# A nanobody against the strands and loops of RusA

An exposed stretch of β-strands poses an awkward chemical problem: nonpolar side chains lie among charged ones, and a binder must cover the former without stranding the latter away from water. The target here, the crossover junction endodeoxyribonuclease RusA from Oceanospirillales, presented such a surface. All structures and outcomes below were computed, and none was tested experimentally.

Target sequence: MIEFSIPFPPSVNNITAVAKGRKIMSKRGRQFKKDAVAAIKPQYRGPVQTGRLALRLTLYPPCRRKRDIDNYSKGVLDAITAANVWADDELVDDIRVIRGPVVKGGACFVEISKFEGMS

Starting nanobody (VHH): EVQLVESGGGLVQPGGSLRLSCAASGFISSNYFMAWYRQAPGKGRELVAGILGRNTIFYADSVKGRFTISRDNAKNTLYLQMNSLRPEDTAVYYCAAIRYDWERGRLIEHWGQGTLVTVSS

In silico complex, binder last:
């Protein structure tokens, strides 16, 4: 079981921007990725994961504003990949996301385990 | 299996200080959100301060700069140092350990019985 906390991620709508007809990473997306990688590194010093994986996200929203929780996973997967916790986010076969309590400033708690399949 | 026992409450004058302790029995894994909540009479329970994982700390706006949450892993104890106390801080303070049980699809909550803090002249 791999576990760590990171900053509250931006929504998928806020991690990209359009410049000159091309999609690029937004300022919010770049800052989150940088901060998340910096948070992950002292919390995980293990090997790069290469097997099939299950991902569990607990979102601690910064306020009570309405949020669709399915919009908040993409930036997290990108940050985990950038931190070399796993070889590729394609390894994730099972993802679950829940809404936790509201906390000032927000956070996301990440849990990664082996995926054992269904059948 | 996890039991939480608060101590350190009491009567204190405005501007005074108290230190609350929450002794945990049983194993508290790093995926628990460890927190202090409080409940004033006739009001809902509110988050005062919390620790998630190794170093992620939260405070309610009303206590930021006055209260400090800390944790001693060797003693399995959560602390709340409360300084510059105000009458509005009067409440029963509860220690909580909260995590999501992914196998059962539900939150696991452990709560202490509470310790009363009264701030009054």
């Amino acid at each position: 079981m791999i576990e760590f906390s990171i900053p509250f991620p931006p929504s998928v709508n806020n991690i990209t921007a359009v410049a000159k007809g091309r999609k690029i990473m937004s300022k919010r997306g770049r800052q989150f990725k940088k901060d998340a990688v910096a948070a992950i590194k002292p919390q995980y010093r293990g090997p790069v994961q290469t097997g099939r994986l299950a991902l569990r996200l607990t979102l601690y929203p910064p306020c009570r504003r309405k949020r669709d929780i399915d919009n908040y996973s993409k930036g997290v997967l990108d940050a985990i990949t950038a931190a070399n916790v796993w070889a590729d986010d394609e390894l994730v076969d099972d993802i679950r996301v829940i809404r936790g309590p509201v906390v000032k400033g927000g956070a996301c708690f990440v849990e990664i385990s082996k995926f054992e399949g269904m059948s | 299996e996890v039991q939480l026992v608060e101590s350190g409450g009491g009567l204190v004058q405005p501007g005074g200080s108290l230190r609350l302790s929450c002794a945990a029995s049983g194993f508290i894994s790093s995926n628990y959100f460890m927190a202090w909540y409080r409940q004033a009479p006739g009001k809902g329970r509110e988050l005062v301060a919390g620790i998630l994982g190794r170093n992620t700390i939260f405070y309610a706006d009303s206590v930021k700069g006055r209260f400090t949450i800390s944790r001693d892993n060797a003693k399995n104890t959560l602390y709340l140092q409360m300084n510059s106390l105000r009458p509005e801080d009067t409440a029963v303070y509860y220690c909580a350990a909260i995590r999501y049980d992914w196998e059962r699809g539900r939150l696991i909550e452990h709560w202490g019985q509470g310790t009363l803090v009264t701030v009054s002249s």

Numbering runs sequentially along each chain and follows no antibody scheme. Each variant was built on, and compared with, the baseline, meaning the best design so far. The starting nanobody could not be placed reliably on the target.

## The three CDR loops

With F33L in CDR1, F58N in CDR2 and R99G in CDR3, modelled binding moved neither up nor down. The pose remained uncertain, leaving no contacts to interpret, and the baseline stood.

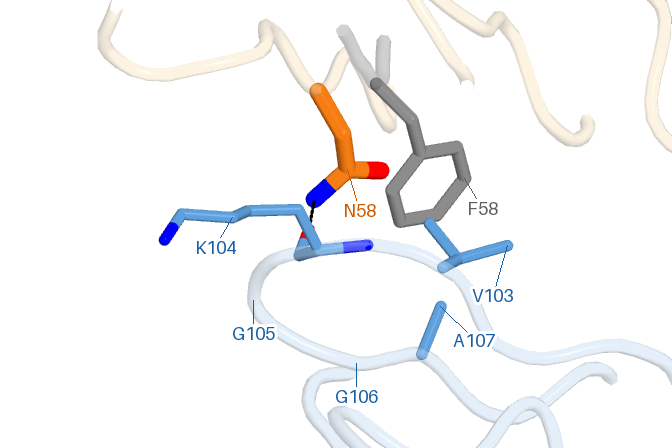
Binder F58N near target V103, K104 and A107, with the old side chain gray, the new one orange and target residues blue. Here and below, any dashes link polar atoms that lie close in one sampled model; some don't hold up in repeat predictions, and the text doesn't count them.

After W102M in CDR3, predicted affinity was lower. Methionine kept the hydrophobicity but gave up the flat indole ring, which may have mattered, though neither design had a dependable pose.

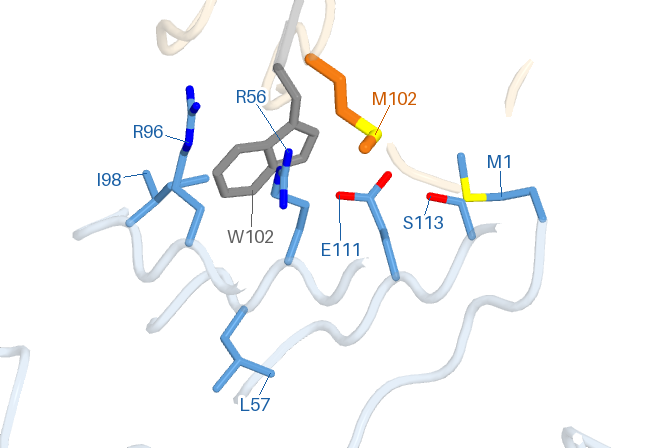
Binder W102M near target R56, L57, R96 and I98.

The short version for W102E was a prediction of worse binding, again without reliable contacts. Since both a nonpolar and an acidic replacement fell short, something particular to tryptophan seemed useful, and it stayed.

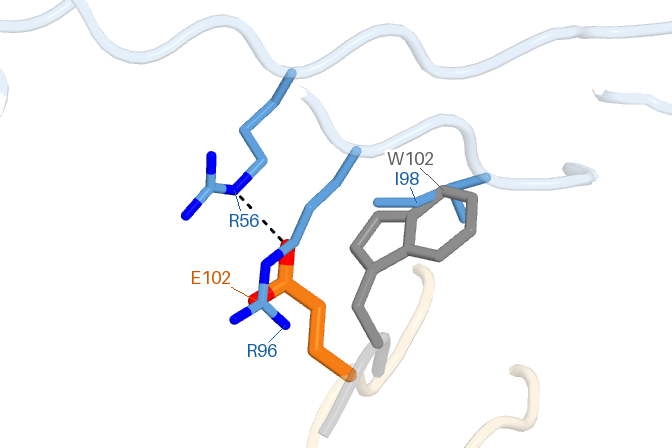
Binder W102E near target R56, R96 and I98, with the old binder laid onto the new pose.

After G53I and T56S in CDR2, the binder was expected to lose affinity. One mutation added bulk and the other removed a methyl group, but the unsettled pose offered no explanation. Neither was kept.

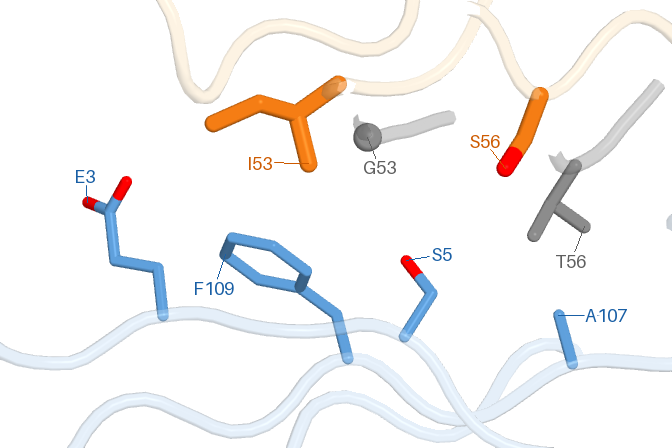
Binder G53I and T56S near target E3, S5, A107 and F109.

Per the model, L107W in CDR3 moved binding sharply upward. A well-defined pose emerged, with the tryptophan lying against target I98, G100 and P101. A broad ring can cover glycine backbone and a proline ring more fully than leucine can, which probably anchored the loop. This variant became the baseline.

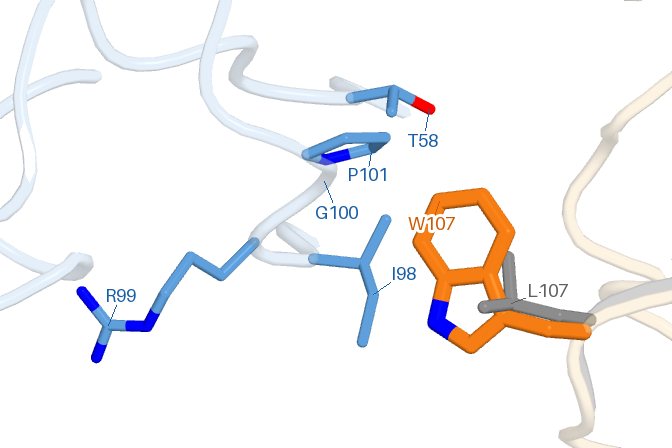
Binder L107W near target I98, G100 and P101.

## CDR2 and its surroundings

After L52I in CDR2, predicted affinity was about the same. Leucine had touched target S5, Y60 and F109, whereas isoleucine traded S5 for V103. Either isomer apparently suited this largely nonpolar patch, and leucine remained.

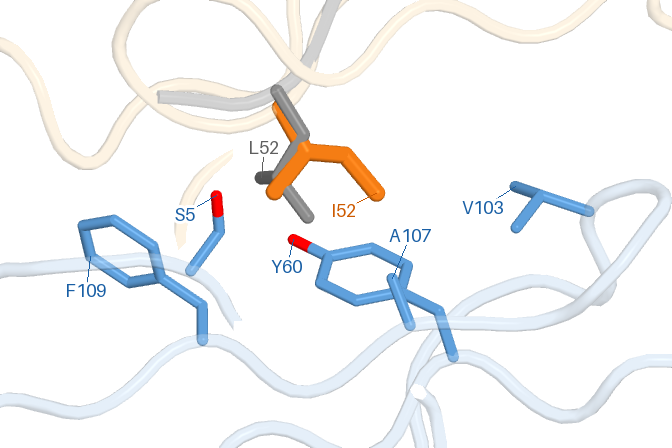
Binder L52I near target S5, Y60, V103 and F109.

For L52F, R54K and W107L together, the forecast was far worse binding. The pose became uncertain, taking with it the packing of binder L52 and W107 and the hydrogen bond from binder R54 to the target's P42 backbone. Reverting the tryptophan could have been enough, so the other mutations could not be judged.

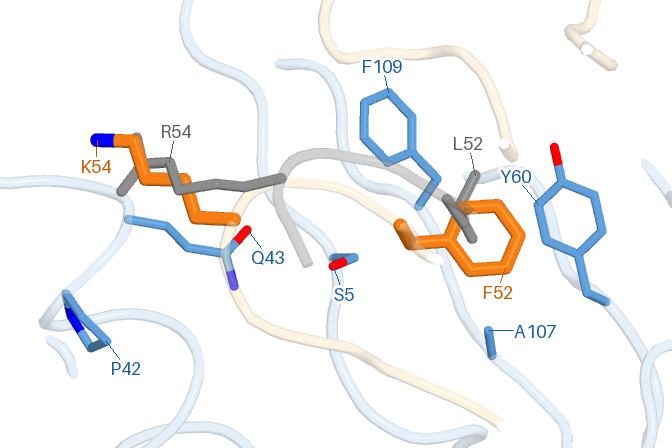
Binder L52F and R54K near target P42, Y60 and F109.

With G53M and the CDR3 mutation Y100W, the binder showed a computed loss in affinity. Methionine reached target E3 and F109, where glycine had only grazed F109, and the new tryptophan met target I98 as tyrosine had. However, hydrogen bonds disappeared between binder N31 and target E111, and between the binder's W102 backbone and target R96. The added bulk may have displaced these neighbours.

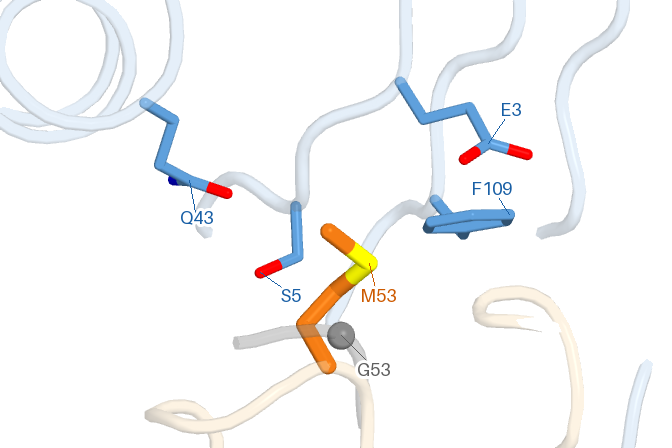
Binder G53M near target E3 and F109.

Modelled binding after R54Q moved neither up nor down. Arginine's hydrogen bond to the target's P42 backbone gave way to glancing contact with P42 and Q43, suggesting that this bond contributed little. The baseline was unchanged.

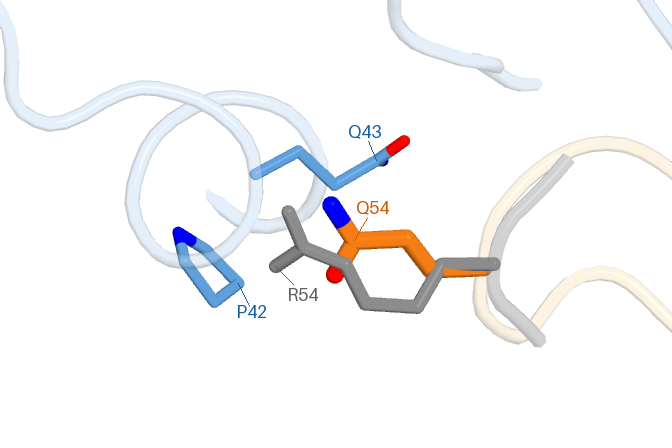
Binder R54Q near target P42 and Q43.

After S30L in CDR1 and F58S in CDR2, predicted affinity was higher. Binder position 30 exchanged a hydrogen bond to target E3 for packing against E3 and F109. Position 58 did the reverse, leaving target V103 and A107 to hydrogen-bond with the K104 backbone. Binder W102 also gained contact with target V97. Leucine plausibly suited the aromatic surface and serine the exposed loop backbone, but their effects were not separated. Both entered the baseline.

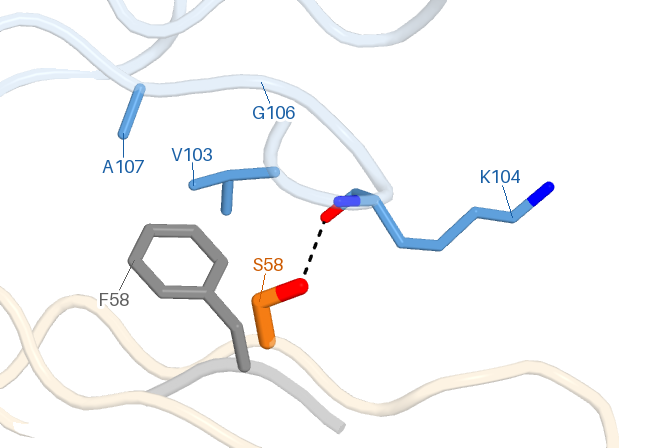
Binder F58S near target V103, K104 and A107.

## Across the target's strands

In brief, N31V, Y100I and W102R gave far worse predicted binding. No reliable pose survived. In the baseline, binder N31 had touched target F109, Y100 had met target I98, and W102 had spanned target R56, L57, R96, V97 and I98. Both N31 and W102 had hydrogen-bonded to target E111. Valine could not make that bond, and arginine might have been repelled by the target's arginines, though no single cause was isolated.

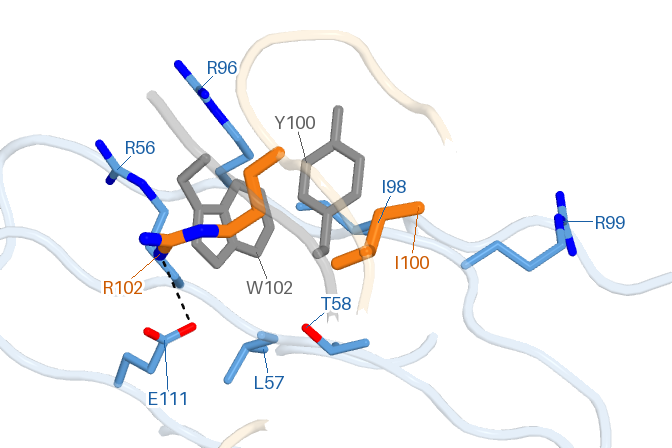
Binder W102R and Y100I near target R56, R96, I98 and E111.

After L30R, F33L and T56I, the binder was expected to roughly match the baseline's affinity. Arginine replaced leucine's packing with a salt bridge to target E3, and L33 retained phenylalanine's contacts with target Y60 and V103. I56 lost the hydrogen bond to target S5 but rested against S5, I6 and A107. Meanwhile, binder N55 bonded to target S5 and W107 reached target T58. These exchanges seemingly balanced, and none was carried forward.

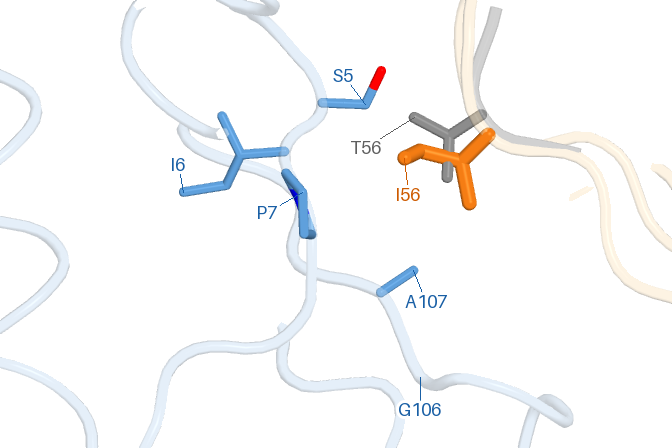
Binder T56I near target S5, I6 and A107.

## Around target Y60 and V103

Per the model, F33H, L52Y and Y59S sent binding steeply downward. Histidine hydrogen-bonded to target Y60 and touched P101, replacing phenylalanine's packing on Y60 and V103. Tyrosine kept target Y60 and gained V103, but lost leucine's contacts with S5 and F109. Binder position 59 only brushed target K104 either way. Elsewhere, binder K64 approached the like-charged target K104, while binder L47, T56 and W102 each lost an interaction. The cause could not be assigned from this variant.

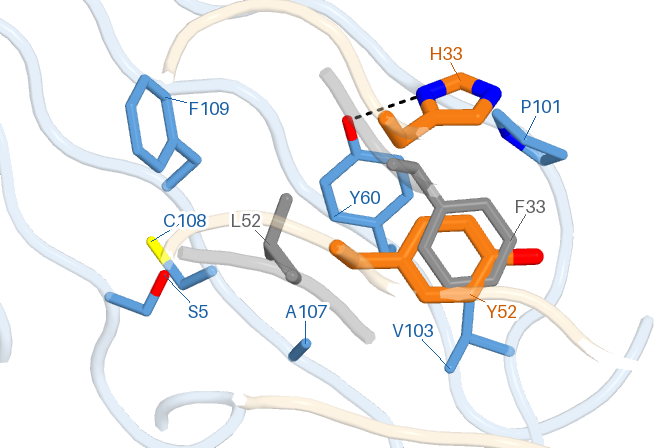
Binder L52Y and F33H near target Y60, P101, V103 and F109.

After L52Y with Y59A, computed affinity was far lower. Position 59 still made little contact, whereas Y52 lay against target Y60, V103 and A107, again without S5 or F109. Binder L30 also left target E3.

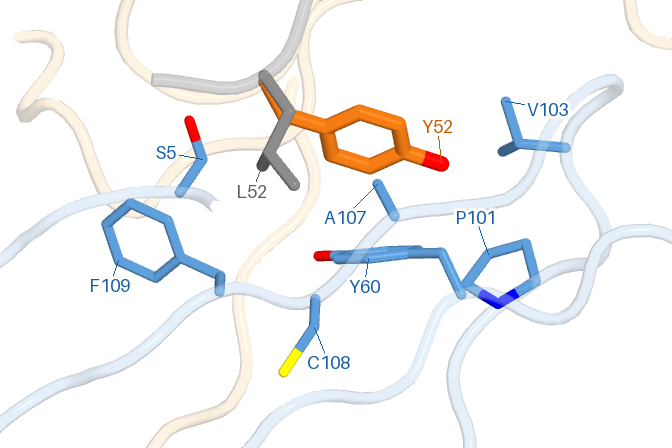
Binder L52Y near target Y60, V103, A107 and F109.

The short version for L52Y alone was a prediction of far worse binding. Tyrosine touched target V103 and A107 in place of S5, Y60 and F109. Its long, hydroxyl-tipped ring probably did not fit where leucine and isoleucine had. This mutation could therefore account for the two preceding losses, and the baseline kept L52.

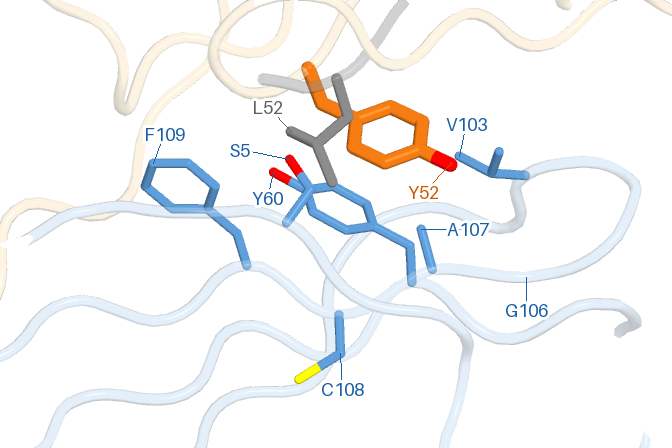
Binder L52Y near target S5, Y60, V103 and A107.

## Around target S5, A107 and F109

After T56I and the CDR3 mutations I98L and W107D, the binder showed a large predicted loss in affinity. The pose became unreliable. T56 had hydrogen-bonded to target S5, and binder I98 had only skimmed target Y60. Placing a small, charged aspartate where tryptophan had covered target I98, G100 and P101 was the likeliest cause, given the earlier effect of L107W, but it was not tested alone.

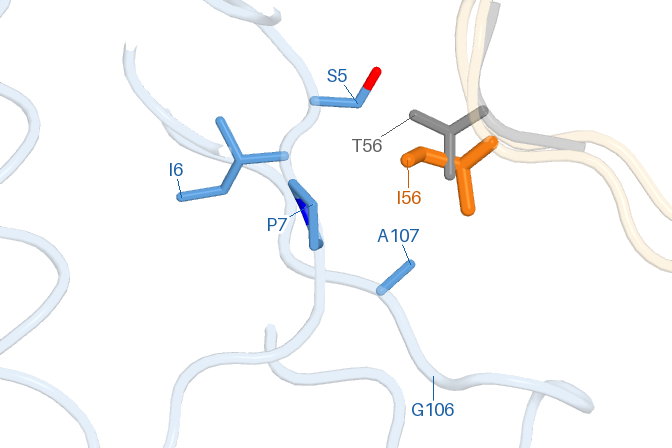
Binder T56I near target S5, I6, P7 and A107.

Modelled binding fell steeply with N31I and G53V. Isoleucine touched target E3, F109 and E111 but could not replace asparagine's hydrogen bond to E111. Valine pressed on target F109, which glycine had scarcely reached. Binder L30 lost target E3 and F109, and binder F33 lost target Y60, suggesting that the branched side chains crowded CDR1 out of position.

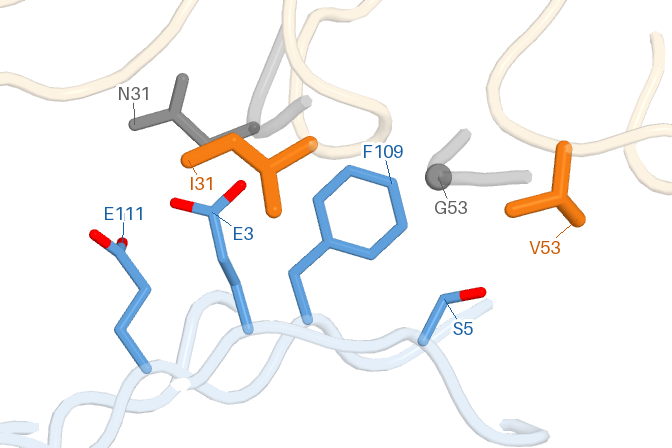
Binder N31I and G53V near target E3, F109 and E111.

After G53S, R54N and Y100G, predicted affinity was far lower. Serine stayed at the fringe of target S5 and F109, asparagine drew closer to S5 than arginine had, and glycine surrendered most of tyrosine's contact with target I98. Packing around target V103 was reshuffled, and binder L30 left target E3. Losing the ring may have loosened CDR3, although the CDR2 mutations could also have contributed.

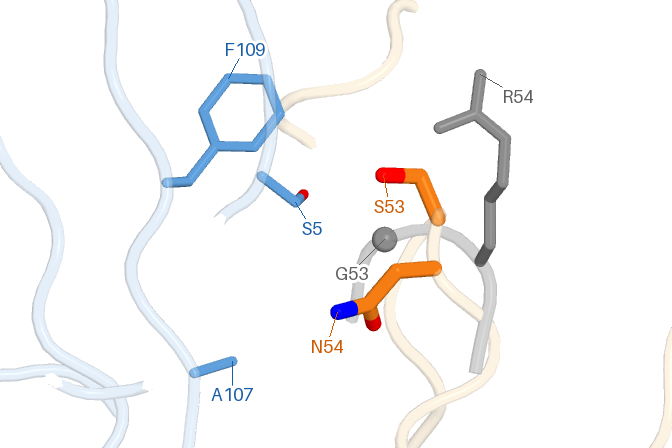
Binder R54N and G53S near target S5, A107 and F109, with the old binder laid onto the new pose.

For F33L, L52I and T56H, the forecast was better binding. L33 kept target Y60 and swapped V103 for P101, while I52 kept target Y60 and F109 and swapped S5 for V103. H56 gave up threonine's hydrogen bond to target S5, bonding instead to the G106 backbone and resting against A107. F33L and L52I had each appeared in neutral variants, so the gain may have come from histidine or from the combined fit. All three were retained.

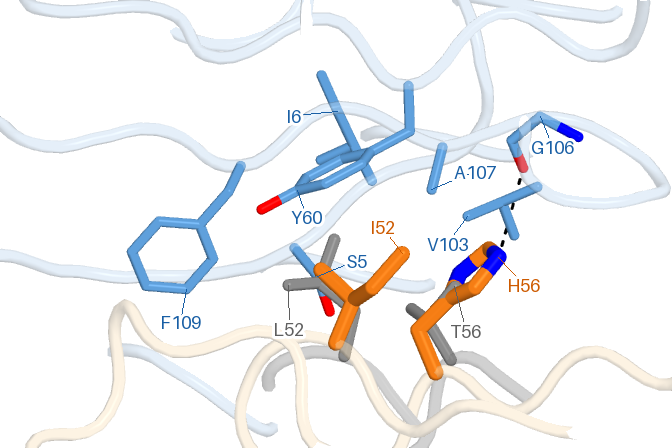
Binder L52I and T56H near target Y60, V103, G106 and A107.

## The whole interface

That variant was the best overall. It carried S30L, F33L, L52I, T56H, F58S and L107W, and was predicted to bind far better than the start, in a well-defined pose.

Final sequence: EVQLVESGGGLVQPGGSLRLSCAASGFISLNYLMAWYRQAPGKGRELVAGIIGRNHISYADSVKGRFTISRDNAKNTLYLQMNSLRPEDTAVYYCAAIRYDWERGRWIEHWGQGTLVTVSS

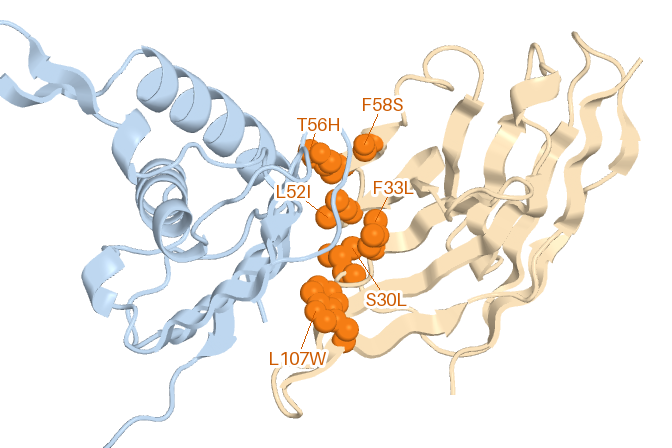
The final complex, with the target pale blue, the binder pale orange and side chains that differ from the start as orange spheres.

The predictions favored large aromatics in CDR3: W107 over target I98, G100 and P101, and W102 across the strands bearing target R56 and R96, with Y100 also on target I98. Single mutations supported both tryptophans. Binder position 52 suited a branched aliphatic residue against target Y60 and F109. Binder L30, L33 and framework L47 extended the nonpolar cover over target F109, Y60 and V103, respectively.

Around this packing, the favored design supplied polar partners: N31 for target E111, H56 and S58 for the backbone of target G106 and K104, and framework D61 for a salt bridge with target K104. None of these was tested individually.

The predictions argued most directly against tyrosine at binder position 52, methionine or glutamate at 102, and leucine at 107. Enlarging binder G53, making N31 nonpolar or replacing Y100 also accompanied weaker predicted binding every time, though only in combination with other mutations.